# Reading an Acidic, Aromatic Surface: A Three-Helix Binder on a Protein Adenylyltransferase

The surface covered by this binder is mostly helical. An aromatic patch lies at its centre, acidic side chains surround it, and loops and a short strand complete the edge. It belongs to a protein adenylyltransferase, an enzyme class that transfers AMP from ATP onto proteins. The binder is a 90-residue minibinder. Its structures and the effect of every edit were computed from modelled interfaces; nothing here was measured at the bench.

Target sequence: MHRIIEQNLEEIIRICTHRRVRRLAVFGSVTDDRFDPDRSDLDLLVEFEKMQPSEHADQYFGLAEDLEHLLNRPVDLVEPGGVRNPYFRKSLEDTQVEIYAAA

Starting binder sequence: NKELLEKIQEKVEELQRDYRRSGKENSEEIKEQIRELRRDFRELVKESSEELYEEVLDFFREIKNEFKANGKPNKSFAKRRQRIVKKFKQ

A model of the two together, with the target as the first chain:
């Protein structure tokens, strides 16, 4: 997993900048040594800049599509504000690794 | 857009049935179904008025969170579906 992120980091940064992402992190099983870089889904925690609701929806779906195309694997985007399950929230906090943050 | 909303509703029901049958929250089948739904929801946003954008996104996120985190039945699906359908008729 970290290798596919490192190999594509410049383009991930360009996509995040264009899509007005404030912060992007990987979490979950992607941090496990048994991760299959060719077949495994990528779980991503994303925070967007403040924007109008209509732009937010477009950027959310567009980001997912852009990253799936770039990385040639399924991605799943989770936003922190939408997480209500306390056990899932703790898992996010315990496993997340930041890969992008806006200046 | 009424046809797309009905297609989405059918896929959500199928996802619920498959999830209950399998008992697996992260199976490749469930992940693939959620990915198809995401593409359908993106099309739904393009076909909807701006006032519906956030509600449509919330609907997709609730579906995804339901089947990824916990898998509990969620009565809010029916309420949100009805609300979205009503707004589409305006």
């Amino acid at each position: 997993m970290h290798r596919i992120i490192e190999q594509n980091l410049e383009e991930i940064i360009r996509i995040c900048t264009h899509r007005r992402v404030r912060r992007l992190a990987v979490f979950g099983s992607v941090t496990d040594d048994r991760f299959d870089p060719d077949r495994s889904d990528l779980d991503l925690l994303v925070e967007f800049e403040k924007m109008q609701p209509s732009e937010h929806a477009d950027q959310y779906f567009g980001l997912a599509e852009d990253l799936e195309h770039l990385l040639n694997r399924p991605v799943d985007l989770v936003e922190p504000g939408g997480v209500r399950n306390p056990y899932f929230r703790k898992s996010l906090e315990d496993t997340q690794v930041e890969i992008y943050a806006a200046a | 857009n009424k046809e797309l909303l009905e297609k989405i509703q059918e896929k959500v029901e199928e996802l619920q049935r498959d999830y209950r049958r399998s008992g697996k929250e992260n199976s490749e089948e469930i992940k693939e179904q959620i990915r198809e739904l995401r593409r359908d929801f993106r099309e739904l946003v393009k076909e909807s008025s701006e006032e519906l954008y956030e509600e449509v996104l919330d609907f997709f996120r609730e579906i995804k969170n339901e089947f990824k985190a916990n898998g509990k039945p969620n009565k809010s699906f029916a309420k949100r579906r009805q609300r979205i359908v009503k707004k589409f008729k305006q």

In the starting model, two binder helices did most of the work. On helix 2, F41, R42 and V45 lay against the target's F61, while R38, R39 and R42 formed salt bridges with the target's E65 and E68. Farther along, K31 paired with the target's D41. On helix 3, L57 and F60 covered the target's Y60 and F61, E50 and Y53 met S54, and E54 rested on P53 and hydrogen-bonded to H56. R61 paired with E79, and K64 with D76. This starting binder was the first reference, the design against which the next was judged.

## The F61 patch and its charged rim

The first design combined R42Y, E54G and R61T on the binder. It was predicted to bind far worse than the reference, which stayed in place. In the reference, R42 lay over the target's F61 and paired with E65, E54 met P53 and H56, and R61 paired with E79. The model gave no reliable placement for the new side chains. All three edits removed a charge that had a partner, which may have contributed, but their separate effects could not be told apart.

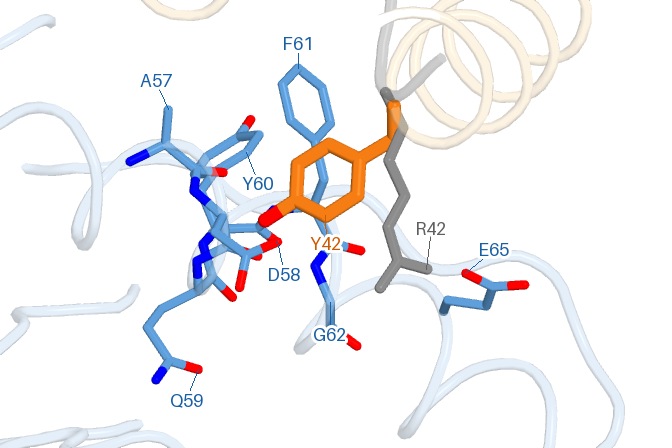
Binder edit R42Y laid onto the earlier design's pose, with the old side chain in gray, the new one in orange and target residues including D58, F61 and E65 in blue. Each close-up shows one of several predicted models, with close polar atoms joined by dashes; the text counts only contacts that most of the models share.

The next design carried a single edit, F41L, in the middle of helix 2. Its predicted affinity was higher, and it became the reference. Both side chains lay against the target's F61, so the greasy contact survived the change. Nearby, V56 also reached F61 and N70 reached F88, while K68 lost its salt bridge with D43. Perhaps the smaller leucine let its neighbours settle more closely around F61.

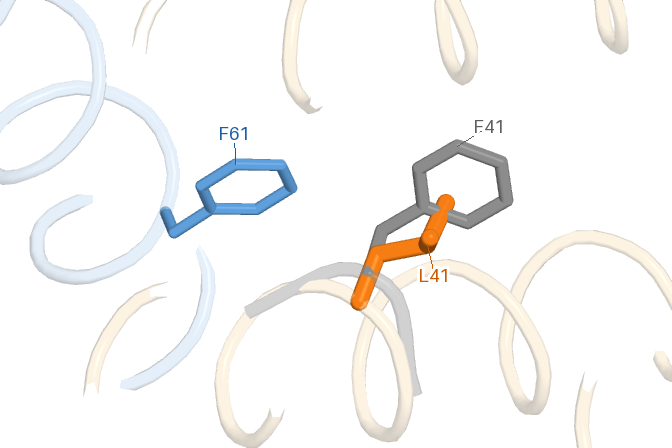
Binder edit F41L beside F61 of the target.

## The D41 loop, the E68 helix and P53

R35E and E54Q came together in the following design. Predicted binding was far weaker, and the reference was kept. R35 had formed a salt bridge with the target's D41 and rested on P74; E54 had lain against P53. No trustworthy pose emerged for the replacements. Glutamate at 35 would place a negative charge near the acidic D41, a likely source of repulsion, though the share due to E54Q was unknown.

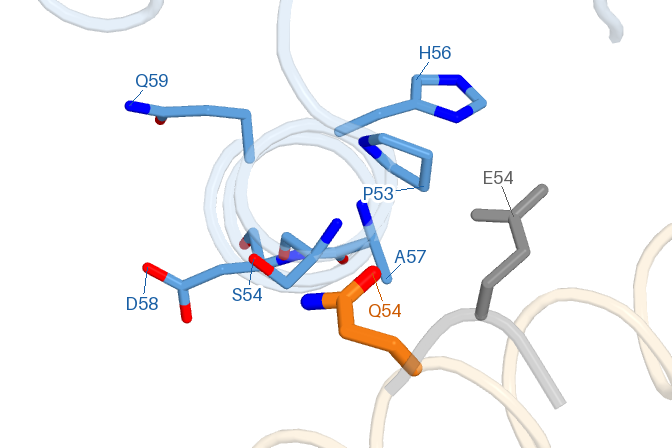
Binder edit E54Q laid onto the earlier design's pose, near P53, S54 and H56 of the target.

Another design paired R38P on helix 2 with E50W on helix 3. It was expected to reduce affinity greatly, so the reference did not change. R38 had been a busy residue: it lay against the target's F61 and A64, formed salt bridges with E65 and E68, and its side chain hydrogen-bonded to the backbone of V75. E50 had only rested on S54. The new contacts could not be modelled with confidence. Proline has no charge to offer those acids and fits poorly within a helix, which may explain much of the loss, but E50W was not separated from it.

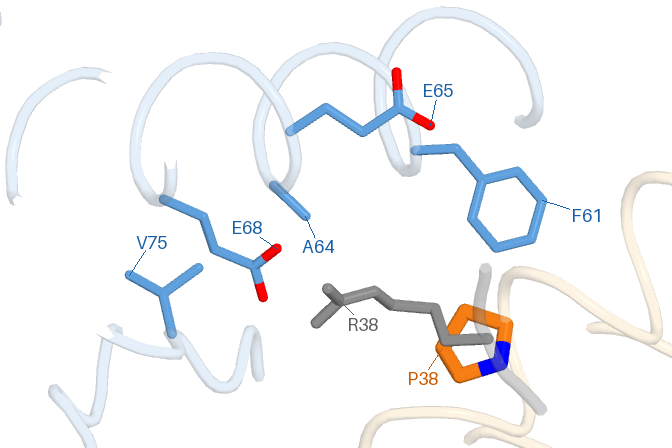
Binder edit R38P near F61, E65, E68 and V75 of the target.

E54G was then made alone. It was predicted to bind far worse, and the reference stood. E54 had rested on the target's P53, and the model found no dependable pose for the glycine version. Glycine has no side chain to fill that place and makes a helix more flexible, so either effect may have mattered. Even so, the one contact seen in the reference seems small beside so large a predicted loss.

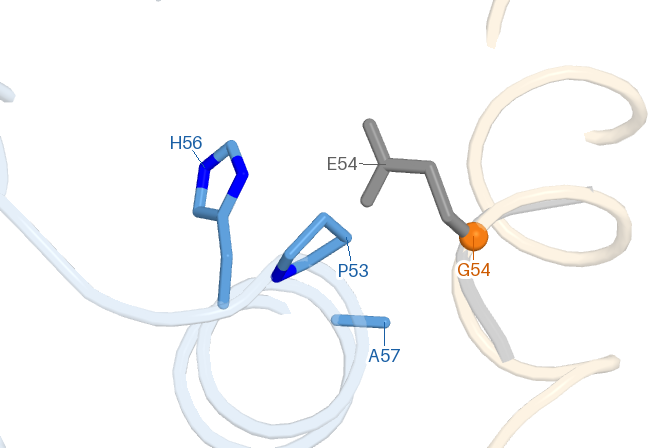
Binder edit E54G near P53, H56 and A57 of the target.

## Around F61, from F88 to E79

The next design brought together R42F, L57M and N70F. Predicted affinity was far lower, and the reference was retained. R42 had lain against the target's F61 and E65, L57 against A57, Y60 and F61, and N70 against F88. Where the new side chains would sit was left unresolved. R42F gave up a positive charge beside the acidic E65, a plausible cost, but the other two edits may have contributed.

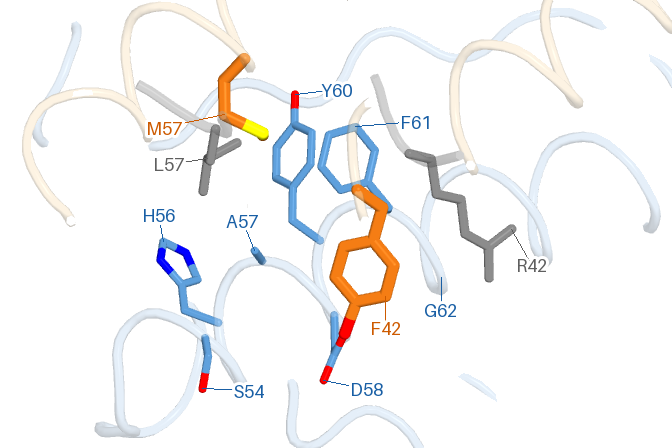
Binder edits R42F and L57M near A57, Y60 and F61 of the target.

R35I and E54L followed as a pair. This design was expected to bind far more weakly than the reference, which was not replaced. In the reference, R35 paired with the target's D41 and touched P74, and E54 lay against P53. The pose of the edited design was too uncertain to read. Isoleucine cannot pair with D41 as arginine did, a possible part of the loss, yet E54L may have weighed just as much.

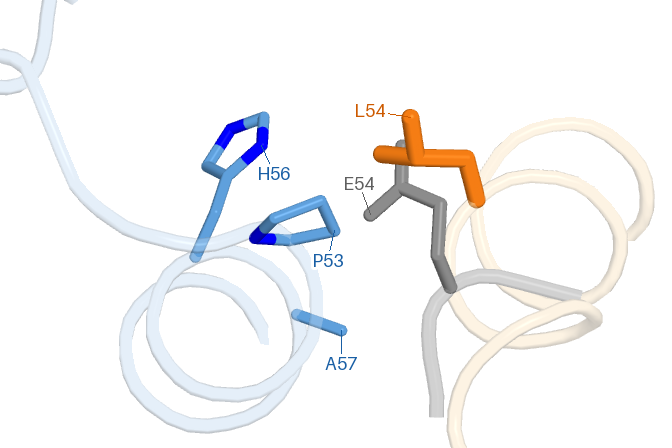
Binder edit E54L near P53, H56 and A57 of the target.

In the next design, R39F on helix 2 was joined by F60M on helix 3. It was predicted to bind far worse, leaving the reference as it was. R39 had formed a salt bridge with the target's E68, and F60 had lain against Y60 and F61. No firm placement was available for either replacement. Phenylalanine cannot replace the charge pairing with E68, which may have hurt, but F60M changed the aromatic contact at the same time.

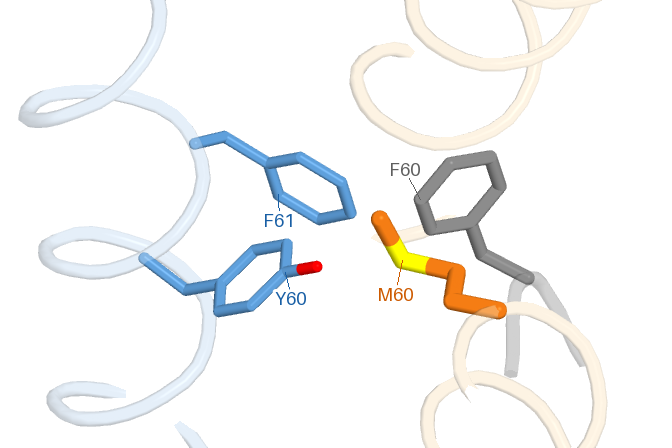
Binder edit F60M beside Y60 and F61 of the target.

R61N was tested by itself. Its predicted binding was far weaker, and the reference remained. R61 had formed a salt bridge with the target's E79. Asparagine is shorter and uncharged, so the loss of that pairing is the likeliest reason, although the model could not show where the new side chain went.

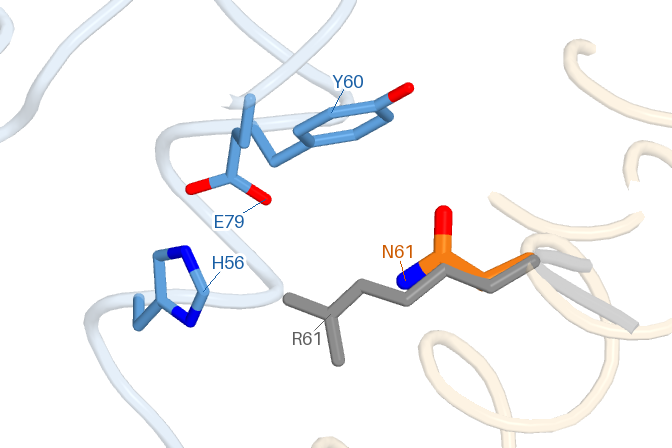
Binder edit R61N near H56, Y60 and E79 of the target.

## The S54 to D58 stretch

Y53K, another single edit, changed the side chain facing the target's S54. It was expected to enhance affinity, and the design became the new reference. Y53 had rested on S54 alone. K53 kept that contact and added a salt bridge with D58. Nearby, V45 also came against D58 and E50 gained a hydrogen bond to S54, while N70 lost its contact with F88. The likely gain was a positive charge set beside an acidic residue.

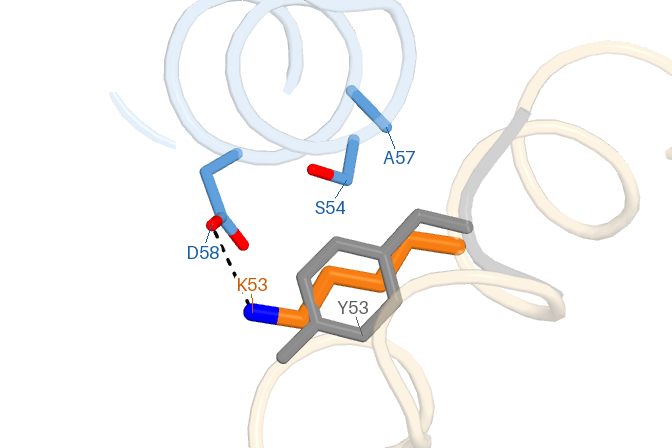
Binder edit Y53K near S54, A57 and D58 of the target.

R38F and E54Y were combined next. Predicted affinity was far lower than the reference's, and the reference was kept. This time the contacts could be read. F38 still lay against the target's F61 and A64, and Y54 still rested on P53, but the salt bridge from position 38 to E68 was gone. R39 also lost its pairing with E68, while R42 shifted its own from E65 to E68. The retained packing was apparently not enough to offset the disturbed charge pairing, though the two edits cannot be ranked.

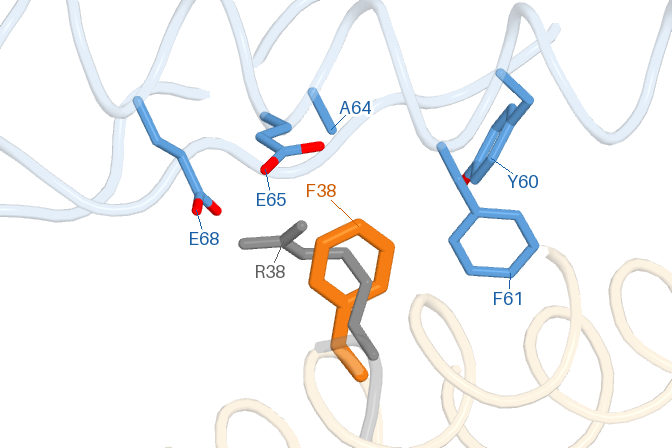
Binder edit R38F near F61, A64, E65 and E68 of the target.

A design with K31R, F60Y and G71E came after. It was predicted to bind better and took over as the reference. Y60 on the binder lay against the target's Y60 and F61 just as F60 had. R31 only grazed D41, E71 had no steady contact, and N70 regained its contact with F88. These small differences do not account for the gain, and no single edit can be credited.

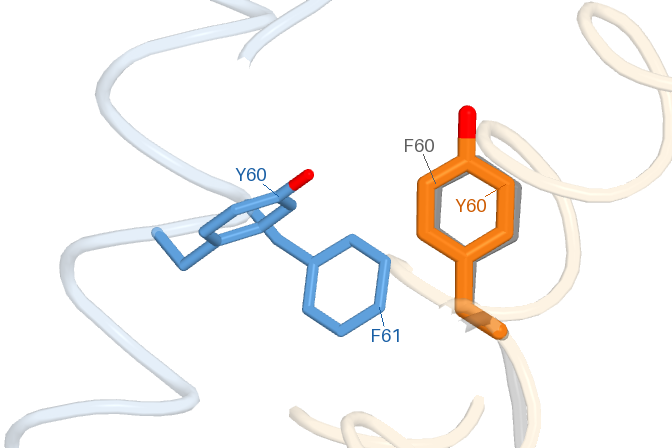
Binder edit F60Y beside Y60 and F61 of the target.

E50M, K53H and Y60H were then introduced together. Predicted binding was far weaker, and the reference held. M50 still touched the target's S54 but lost the hydrogen bond made by E50. H53 kept a hydrogen bond to D58 but not the salt bridge, and H60 still lay against Y60 and F61. Elsewhere, V45 no longer touched D58 and L57 no longer touched H56. Weaker charge pairing at D58 may be part of the explanation, but the edits were not tested apart.

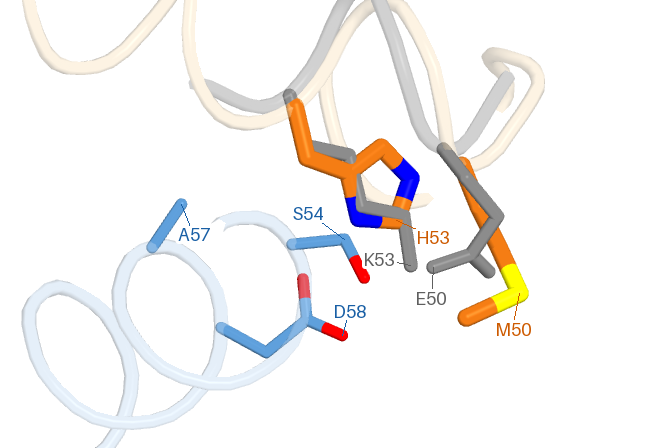
Binder edits K53H and E50M near S54, A57 and D58 of the target.

## D41, P74 and the V75 strand

Two edits on helix 2, E28K and R35Q, made up the next design. Its predicted affinity was higher, and it became the reference. Position 28 had no steady target contact before or after. At 35, arginine had formed a salt bridge with the target's D41 and touched P74. Glutamine gave up the salt bridge but hydrogen-bonded to D41, kept its place against P74, and used its side chain to bond to the backbone of V75. That broader set of polar contacts may have helped, though E28K was never tested alone.

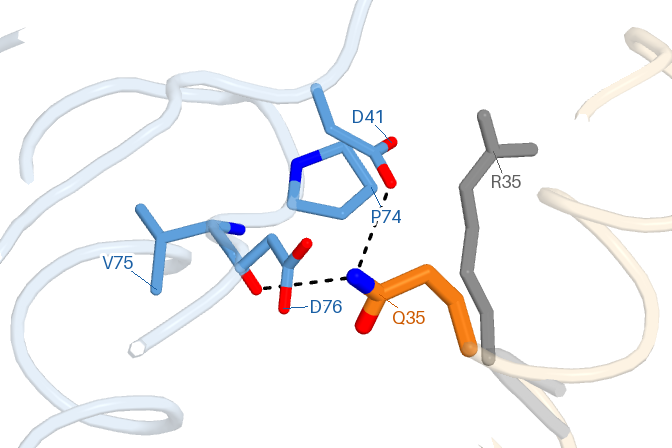
Binder edit R35Q near D41, P74 and V75 of the target.

## Between E65 and S54

R42W and E50P were made together. The design was predicted to bind worse, and the reference was unchanged. R42 had lain against the target's F61, paired with E65 and hydrogen-bonded to the backbone of D58, despite the like charge of R19 nearby. W42 spread over D58, F61, G62 and E65, while P50 only grazed S54. The added aromatic contact perhaps failed to repay the lost charge pairing.

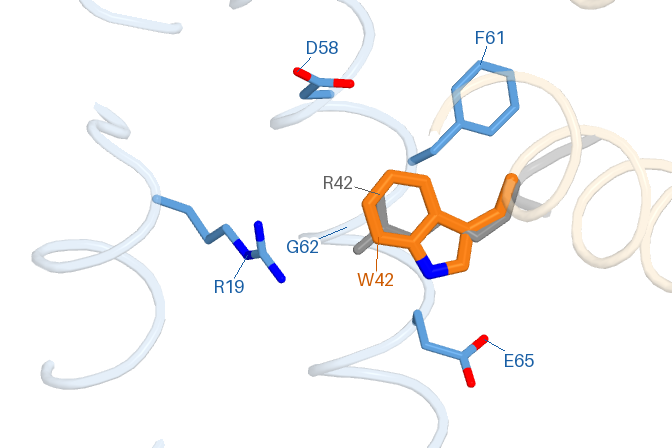
Binder edit R42W near R19, D58, F61 and E65 of the target.

E50P was also tried alone on the same reference. Predicted affinity was about the same, so the reference was not replaced. E50 had touched and hydrogen-bonded to the target's S54, and P50 kept only a marginal contact. That hydrogen bond was apparently worth little. The comparison also suggests that R42W accounted for most of the loss in the preceding design.

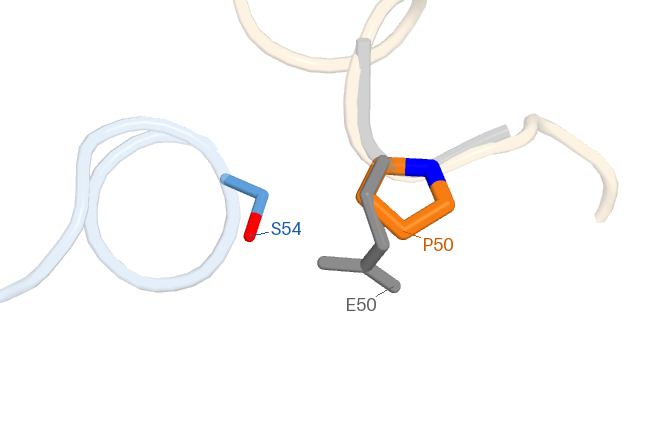
Binder edit E50P beside S54 of the target.

The best design overall was therefore the one that introduced E28K and R35Q, on top of F41L, Y53K, K31R, F60Y and G71E. It was predicted to bind far better than the starting binder.

Final binder sequence: NKELLEKIQEKVEELQRDYRRSGKENSKEIREQIQELRRDLRELVKESSEELKEEVLDFYREIKNEFKANEKPNKSFAKRRQRIVKKFKQ

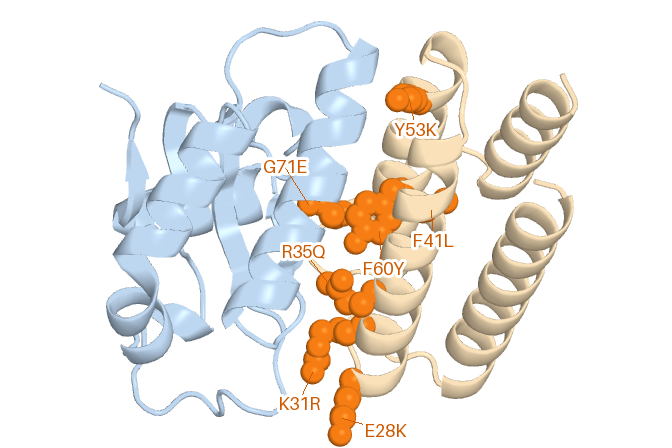
The whole final complex, with the target in pale blue, the binder in pale orange and the side chains that differ from the start as orange spheres.

## What this surface asks of a binder

The predictions favor a greasy centre held by well-placed positive charges. Against the target's F61, leucine at binder position 41 was preferred to phenylalanine. Around it, arginine at 42 suits E65: every aromatic replacement came with a predicted loss, and the tryptophan case points most clearly to position 42 itself. Arginines at 38 and 39 appear to serve E68 in the same way, although their replacements were always tested with other edits.

On helix 3, lysine at 53 is favored for its pairing with D58. Arginine at 61 should be kept for E79, since asparagine alone was predicted to be costly. Glutamate at 54 is also best left in place; glycine alone brought a large predicted loss that the contact with P53 does not fully explain. Position 50 is more forgiving, at least of proline.

Near D41 and V75, the predictions favor a polar side chain such as glutamine at 35, with the caveat that E28K came with it. Tyrosine at 60 is compatible with the aromatic patch, but its own benefit is unproven. What to avoid is trading paired charges for extra greasy or aromatic surface, or placing negative charge near the target's acids without a compensating contact.